Student: The target is a small secreted protein from Exobasidiomycetes.

Target sequence: MNFFTSTLAVINLALLVSAAPNKSEEALTKRVDNRQLVSFQGGDGAAFCKAWKCACVNYEPTNTALYFQATYCQPGDFSGKNTNTEARVYCTFTDGTTQTQVVKHIAAETGATLVN

Starting binder: MEEMFKKMEKSLPPEDRQAFEDMYDAIFGESPSSSSGSASEKEMKKFMKIFRRFMKKRGLPPQ

Predicted structure:
């Protein structure tokens, strides 16, 4: 089934959310959870997540063996609150065998702060 | 425009397709399969730059 209609895209936001929550739940329950909590400025979590993902995919590590593997950003803390000030994020690079998280660099680049 | 990105994704090894989707989402803010096809020329140039780097780093042929 193709998801090419605008109505399907909107209605399939719920279907995509169902697939996305399953993907997120699967990440939480079945493998190492790389998500970290960051705080951000500007009061707009969607805009922050767009900036996060863009910074991540454009990042050029000093270690030239590393290449982009995955990025993630969702507004809100792990309880789903504070969507305008916090986000759960990761930015993963790999050399083909070992994953490297570059969240600290991307946080600095986007003006975000790791929350401990 | 959607057909081109779907062909690009399908041309990748299966293990690289999720990274392709994440790159696409990072630039366009949506999945290639649900895109309305109204990407700007500026966004397309950004995507093609990172896609060429992606292919080079993985040792895949240029598209």
């Amino acid at each position: 089934m193709n998801f090419f209609t605008s109505t399907l895209a909107v209605i399939n936001l719920a279907l995509l959310v169902s697939a996305a929550p399953n993907k997120s739940e699967e990440a939480l329950t079945k493998r190492v959870d790389n998500r970290q909590l960051v705080s951000f400025q500007g009061g707009d979590g969607a805009a922050f997540c767009k900036a996060w993902k863009c910074a991540c995919v454009n990042y050029e590590p000093t270690n030239t063996a590393l290449y982009f593997q995955a990025t993630y950003c969702q507004p809100g803390d792990f309880s789903g609150k504070n969507t305008n000030t916090e986000a759960r994020v990761y930015c993963t690079f790999t050399d083909g065998t070992t994953q490297t998280q570059v969240v600290k660099h991307i946080a600095a680049e986007t003006g975000a702060t790791l929350v401990n | 425009m959607e057909e081109m990105f779907k062909k690009m994704e399908k041309s990748l090894p299966p293990e690289d397709r999720q990274a392709f989707e994440d790159m696409y989402d990072a630039i366009f803010g949506e999945s290639p399969s649900s895109s309305s096809g109204s990407a700007s020329e500026k966004e397309m140039k950004k995507f093609m730059k990172i896609f060429r780097r992606f292919m080079k780093k993985r040792g895949l042929p240029p598209q």

All structures and outcomes here are computed predictions, untested by experiment.

After K42A+K49R in the binder, does binding go down?

Tutor: No, it is predicted to stay level. Both positions are in helix 3. Position 42 makes no lasting contact as lysine or alanine, while R49 gains a hydrogen bond to target N58. The binder also shifts, and its M23 and I50 come away from target V57, so gain and loss may cancel. The starting design remains the running best.

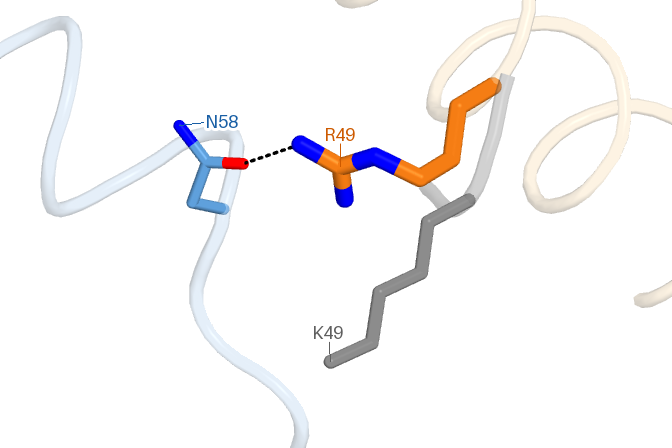
K49R beside target N58, with the old side chain in gray, the new one in orange and the target residue in blue. In every panel, a dashed line is a polar contact in that particular model; the text follows the consensus of the predictions, so the two can differ.

Student: If the running best acquires I50A, which direction does binding move?

Tutor: Downward, most likely. In helix 3, I50 rests against target V57 and N58, and alanine keeps neither contact. The binder shifts, and its R53 loses a hydrogen bond to the backbone of target V57. A methyl group is probably too short to span this gap, so isoleucine stays.

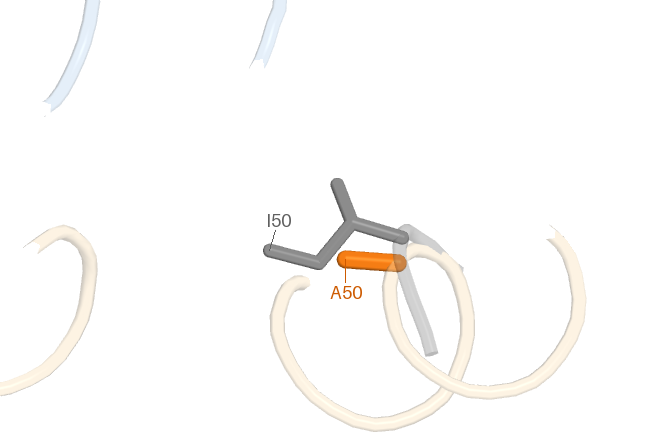
I50A, with the old binder laid onto the new pose and no target residue near enough to draw.

Student: Consider K6N+R53K. Does it raise, lower or preserve binding?

Tutor: It is predicted to preserve it. In helix 1, K6N gives up only a glancing contact with target N2. In helix 3, K53 retains the arginine's salt bridge to target E60, but loses its hydrogen bond to the target's V57 backbone and its packing against N58 and E60. The pose shifts, and binder M23 and I50 leave target V57. Keeping the positive charge may be what makes this tolerable. The mutant is not adopted.

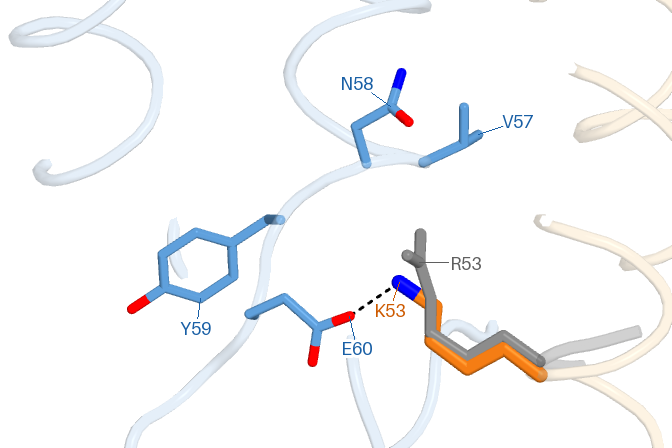
R53K with target V57, N58, Y59 and E60.

Student: Is the E30P mutant predicted to strengthen or weaken binding?

Tutor: It is predicted to strengthen it, and becomes the running best. E30, in the loop after helix 2, has no stable partner on the target, and proline only grazes target K50. So faint a contact hardly explains the gain. Proline restricts the backbone, and may hold the loop in a useful shape.

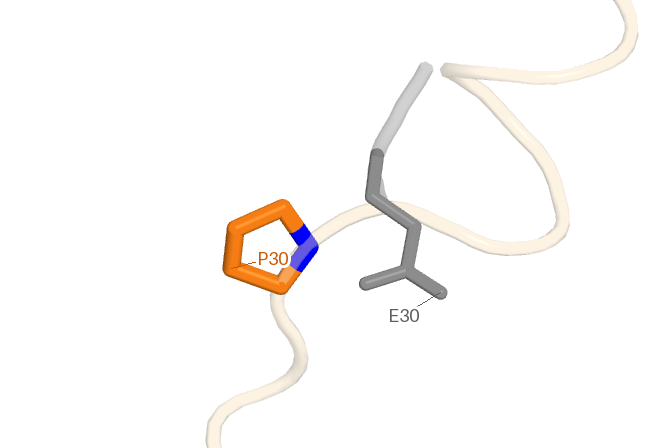
E30P, with the old binder laid onto the new pose and no target residue close enough to show.

Student: Suppose A19L is introduced. What happens to binding?

Tutor: It is expected to weaken sharply. A19, in helix 2, sits against target strand residues F68 and Q69. With leucine there, the binder can no longer be placed reliably on the target. I infer that the surfaces fit too closely to admit a larger side chain, even a hydrophobic one. Alanine stays.

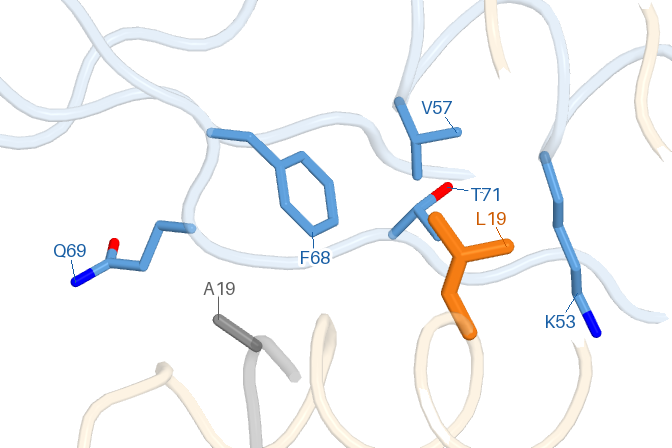
A19L laid onto the earlier pose, with target K53, V57, F68, Q69 and T71.

Student: After I50Y, does binding go down?

Tutor: No, predicted binding holds level. In the running best, I50 touches target V57. Tyrosine keeps that contact and both packs against and hydrogen bonds to target N58. Binder R53 also gains a hydrogen bond to that asparagine, while binder M23 loses target F68. Taken with the alanine result, this suggests that position 50 needs reach and has room for a ring. The added contacts bring no clear gain, so isoleucine is retained.

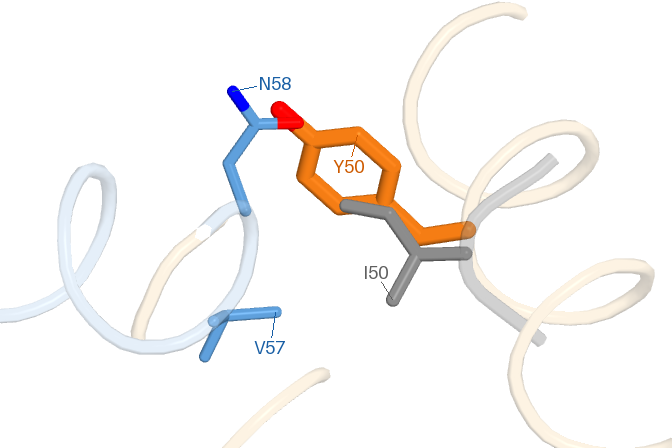
I50Y with target V57 and N58.

Student: If the running best acquires A19V+D22N, which way does binding move?

Tutor: Steeply downward, most likely, and no dependable pose emerges. Both substitutions are in helix 2. Valine adds a branched side chain where alanine meets target F68 and Q69. D22 lies against target F68 and T71 and hydrogen bonds to the latter's backbone, a bond that neutral asparagine might make less well. Either substitution could be responsible, and neither is kept.

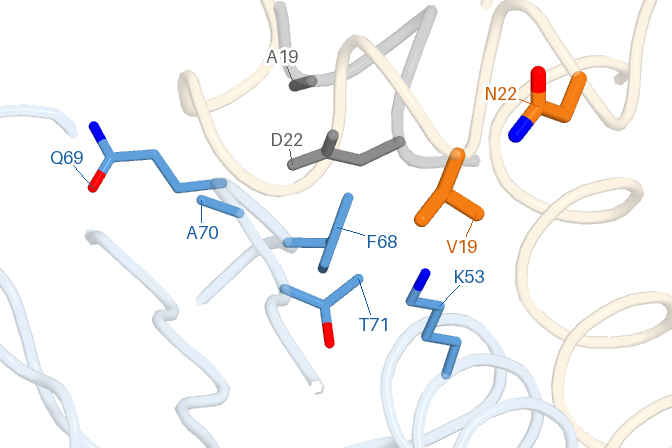
A19V+D22N laid onto the earlier pose, with target K53, F68, Q69, A70 and T71.

Student: Consider K46N. Does it raise, lower or preserve binding?

Tutor: It preserves predicted binding. Neither lysine nor asparagine at this helix 3 position engages the target consistently, so the charge appears dispensable. The running best is unchanged.

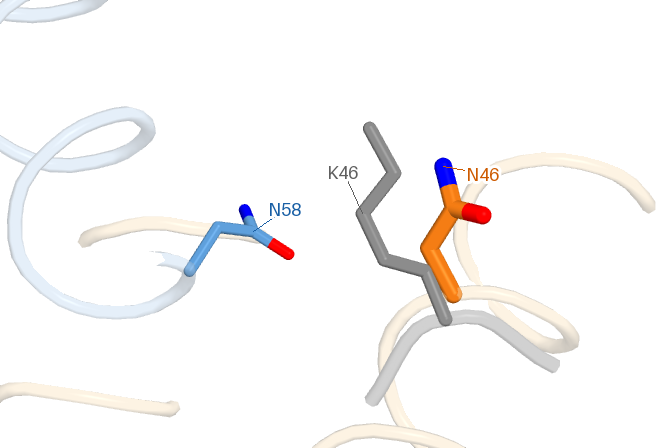
K46N with target N58.

Student: Is A19V+P62L predicted to strengthen or weaken binding?

Tutor: It is predicted to weaken it greatly, leaving the binder's placement uncertain. P62, in the binder's tail, has no regular target contact, whereas A19 fits against target F68 and Q69. Crowding by valine is the likelier cause, given the leucine result at 19, though P62L is not tested alone. Both are dropped.

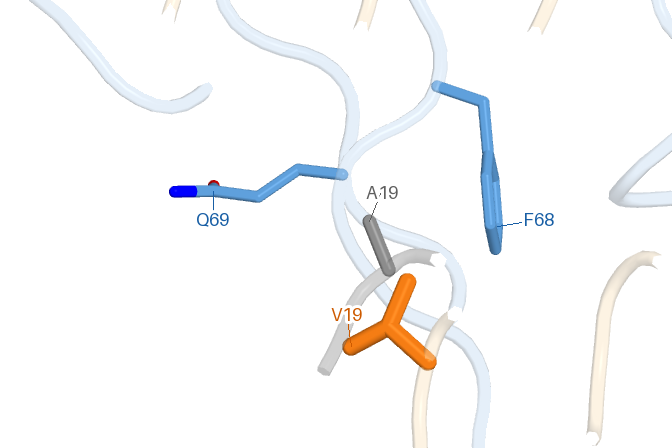
A19V with target F68 and Q69.

Student: Suppose D22S+R58Y is introduced. What happens?

Tutor: Binding probably becomes much weaker, and no trustworthy pose remains. Both original residues hydrogen bond to the target's backbone: D22 to target T71, and R58, from helix 3, to target F68 while lying against target Y67. Serine may be too short to replace aspartate, and tyrosine lacks arginine's flexibility and multiple hydrogen bond donors. Their effects cannot be separated, and the mutant is set aside.

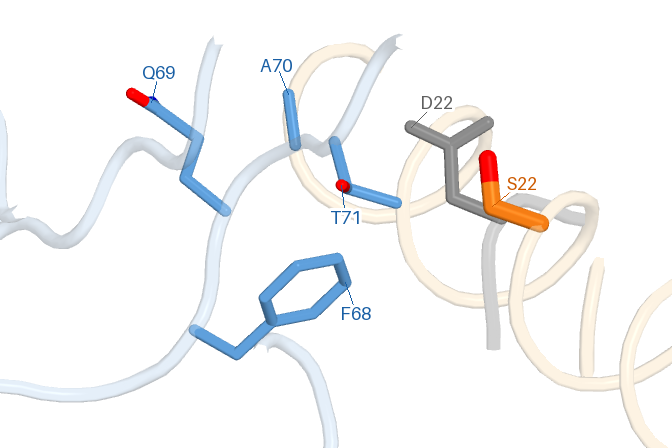
D22S laid onto the earlier pose, with target F68, Q69, A70 and T71.

Student: After A19Y+P30Q, does binding go down?

Tutor: Yes, it is predicted to fall a long way, with no convincing placement on the target. Tyrosine puts a large ring where alanine meets target F68 and Q69, and glutamine replaces the favorable loop proline near target K50. Both may hurt, but every larger residue tried at 19 is consistent with a lack of room. A19 and P30 stay.

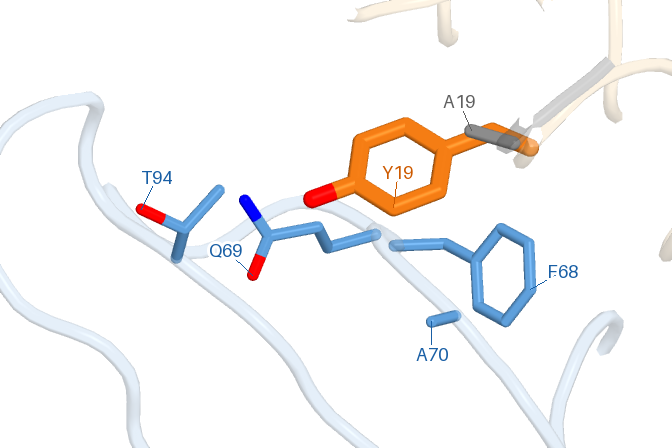
A19Y laid onto the earlier pose, with target F68, Q69, A70 and T94.

Student: If the running best acquires K57A, where does binding go?

Tutor: Downward, most likely. K57, in helix 3, lies against target Y67 and hydrogen bonds to the backbone of target T64. Alanine still touches the tyrosine but cannot make that bond, which probably accounts for the loss. Binder I50 gains contact with target N58, evidently too little to compensate. Lysine stays.

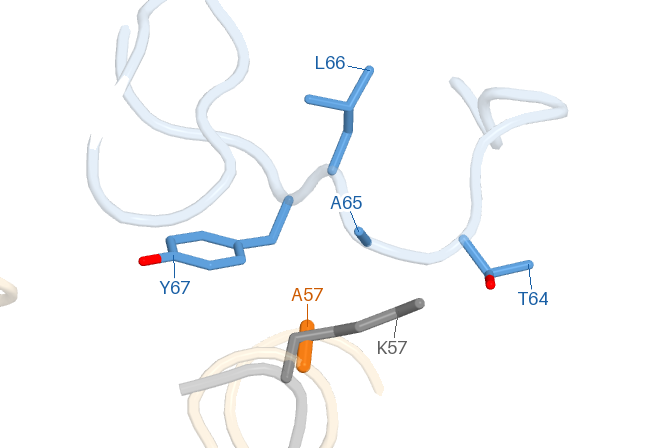
K57A with target T64, A65, L66 and Y67.

Student: Consider G37V+K46L. Does it raise, lower or preserve binding?

Tutor: It raises predicted binding, and both substitutions join E30P in the running best. Neither helix 3 position holds a contact with the target before or after. Elsewhere, binder I50 gains packing against target N58, and binder R53 gains hydrogen bonds to that residue's side chain and backbone, while binder M23 loses target F68. Replacing a flexible glycine or a charged lysine may change how the helix settles, but neither substitution can be credited alone.

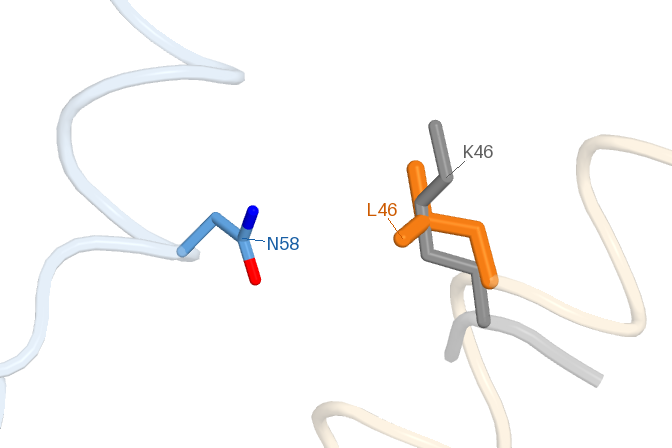
K46L with target N58.

Student: Is E43S+R53H predicted to strengthen or weaken binding?

Tutor: It is predicted to weaken it severely, with no reliable pose. In the running best, these helix 3 residues both form salt bridges, E43 with target K50 and R53 with target E60. R53 also hydrogen bonds to target N58. Serine is neutral, and histidine is shorter than arginine and mostly uncharged, so lost charge pairing at either site is a plausible cause. Neither is carried forward.

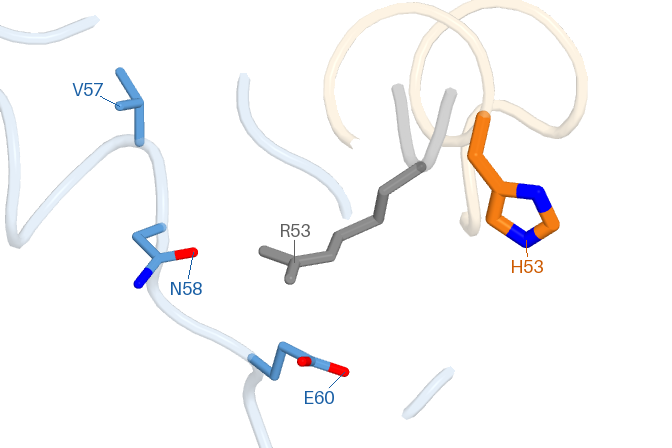
R53H laid onto the earlier pose, with target V57, N58 and E60.

Student: Suppose Q18V+R53Y is introduced. What happens to binding?

Tutor: It is expected to drop heavily, and the pose becomes uncertain. Q18, in helix 2, has no persistent target contact, so suspicion falls on losing R53's bonds to target N58 and E60. Tyrosine cannot form the salt bridge that lysine preserves there. Valine is a poor helix former and may contribute too. The running best stands.

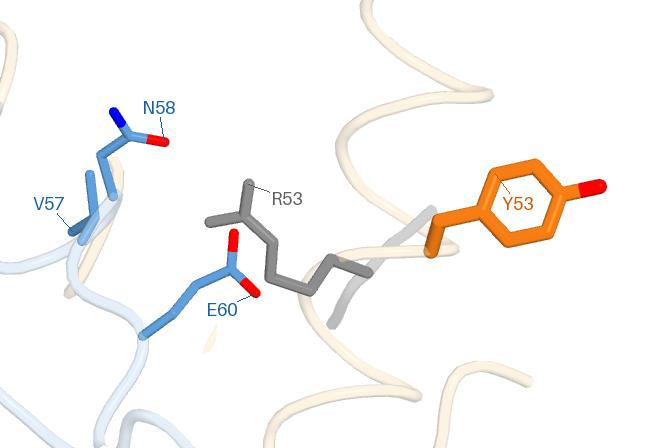
R53Y laid onto the earlier pose, with target V57, N58 and E60.

Student: After M23L+S33E, does binding go down?

Tutor: No, it is predicted to go up, and both substitutions are kept. In helix 2, leucine rests on target V57 as methionine does. Loop position 33 makes no sustained contact as either residue, but the backbone of nearby binder G29 gains a hydrogen bond to target K50. Leucine may offer a less flexible hydrophobic fit, or glutamate may draw the loop toward that lysine. The pair leaves this unresolved.

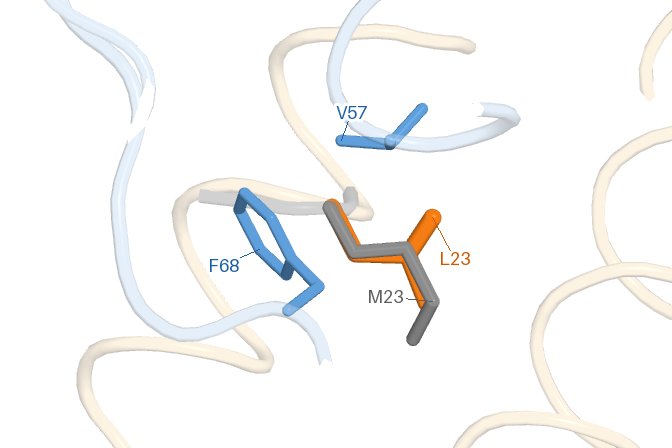
M23L with target V57 and F68.

Student: Which design is best overall?

Tutor: The one carrying M23L+E30P+S33E+G37V+K46L. It is predicted to bind far better than the start, and its interface is modelled with confidence.

Final binder: MEEMFKKMEKSLPPEDRQAFEDLYDAIFGPSPESSSVSASEKEMKLFMKIFRRFMKKRGLPPQ

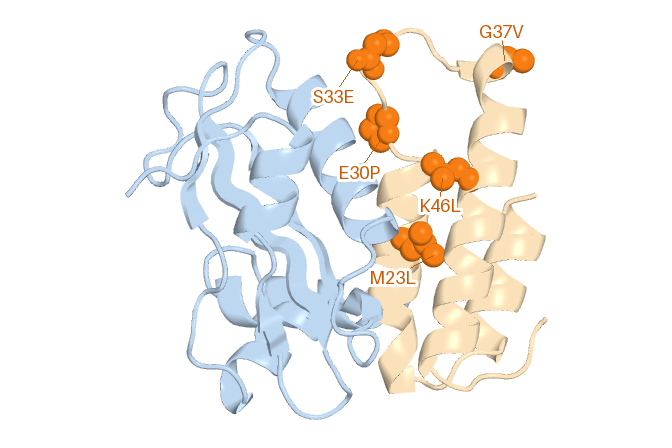
The whole final complex, with the target in pale blue, the binder in pale orange and side chains that differ from the start as orange spheres.

Student: What does this target want from a binder?

Tutor: In helix 2, the predictions favor a small alanine at 19 against target F68 and Q69, and hydrophobic L23 and A26 against target V57. The best design also retains acidic D22, which bonds to target K23 and the T71 backbone, and D25, which pairs with target K53. The following loop favors proline at 30, with nearby backbone groups bonding to target K50.

In helix 3, they favor a sizeable hydrophobic residue at 50 for target V57 and N58, a long positive side chain at 53 for target E60, and lysine at 57 to reach the target's T64 backbone. Binder R58 adds a bond to the target's F68 backbone.

They argue against enlarging 19 or trimming 50 or 57 to alanine. Less certainly, because the substitutions come in pairs, they disfavor rings at 53 and replacing D22, E43 or R58.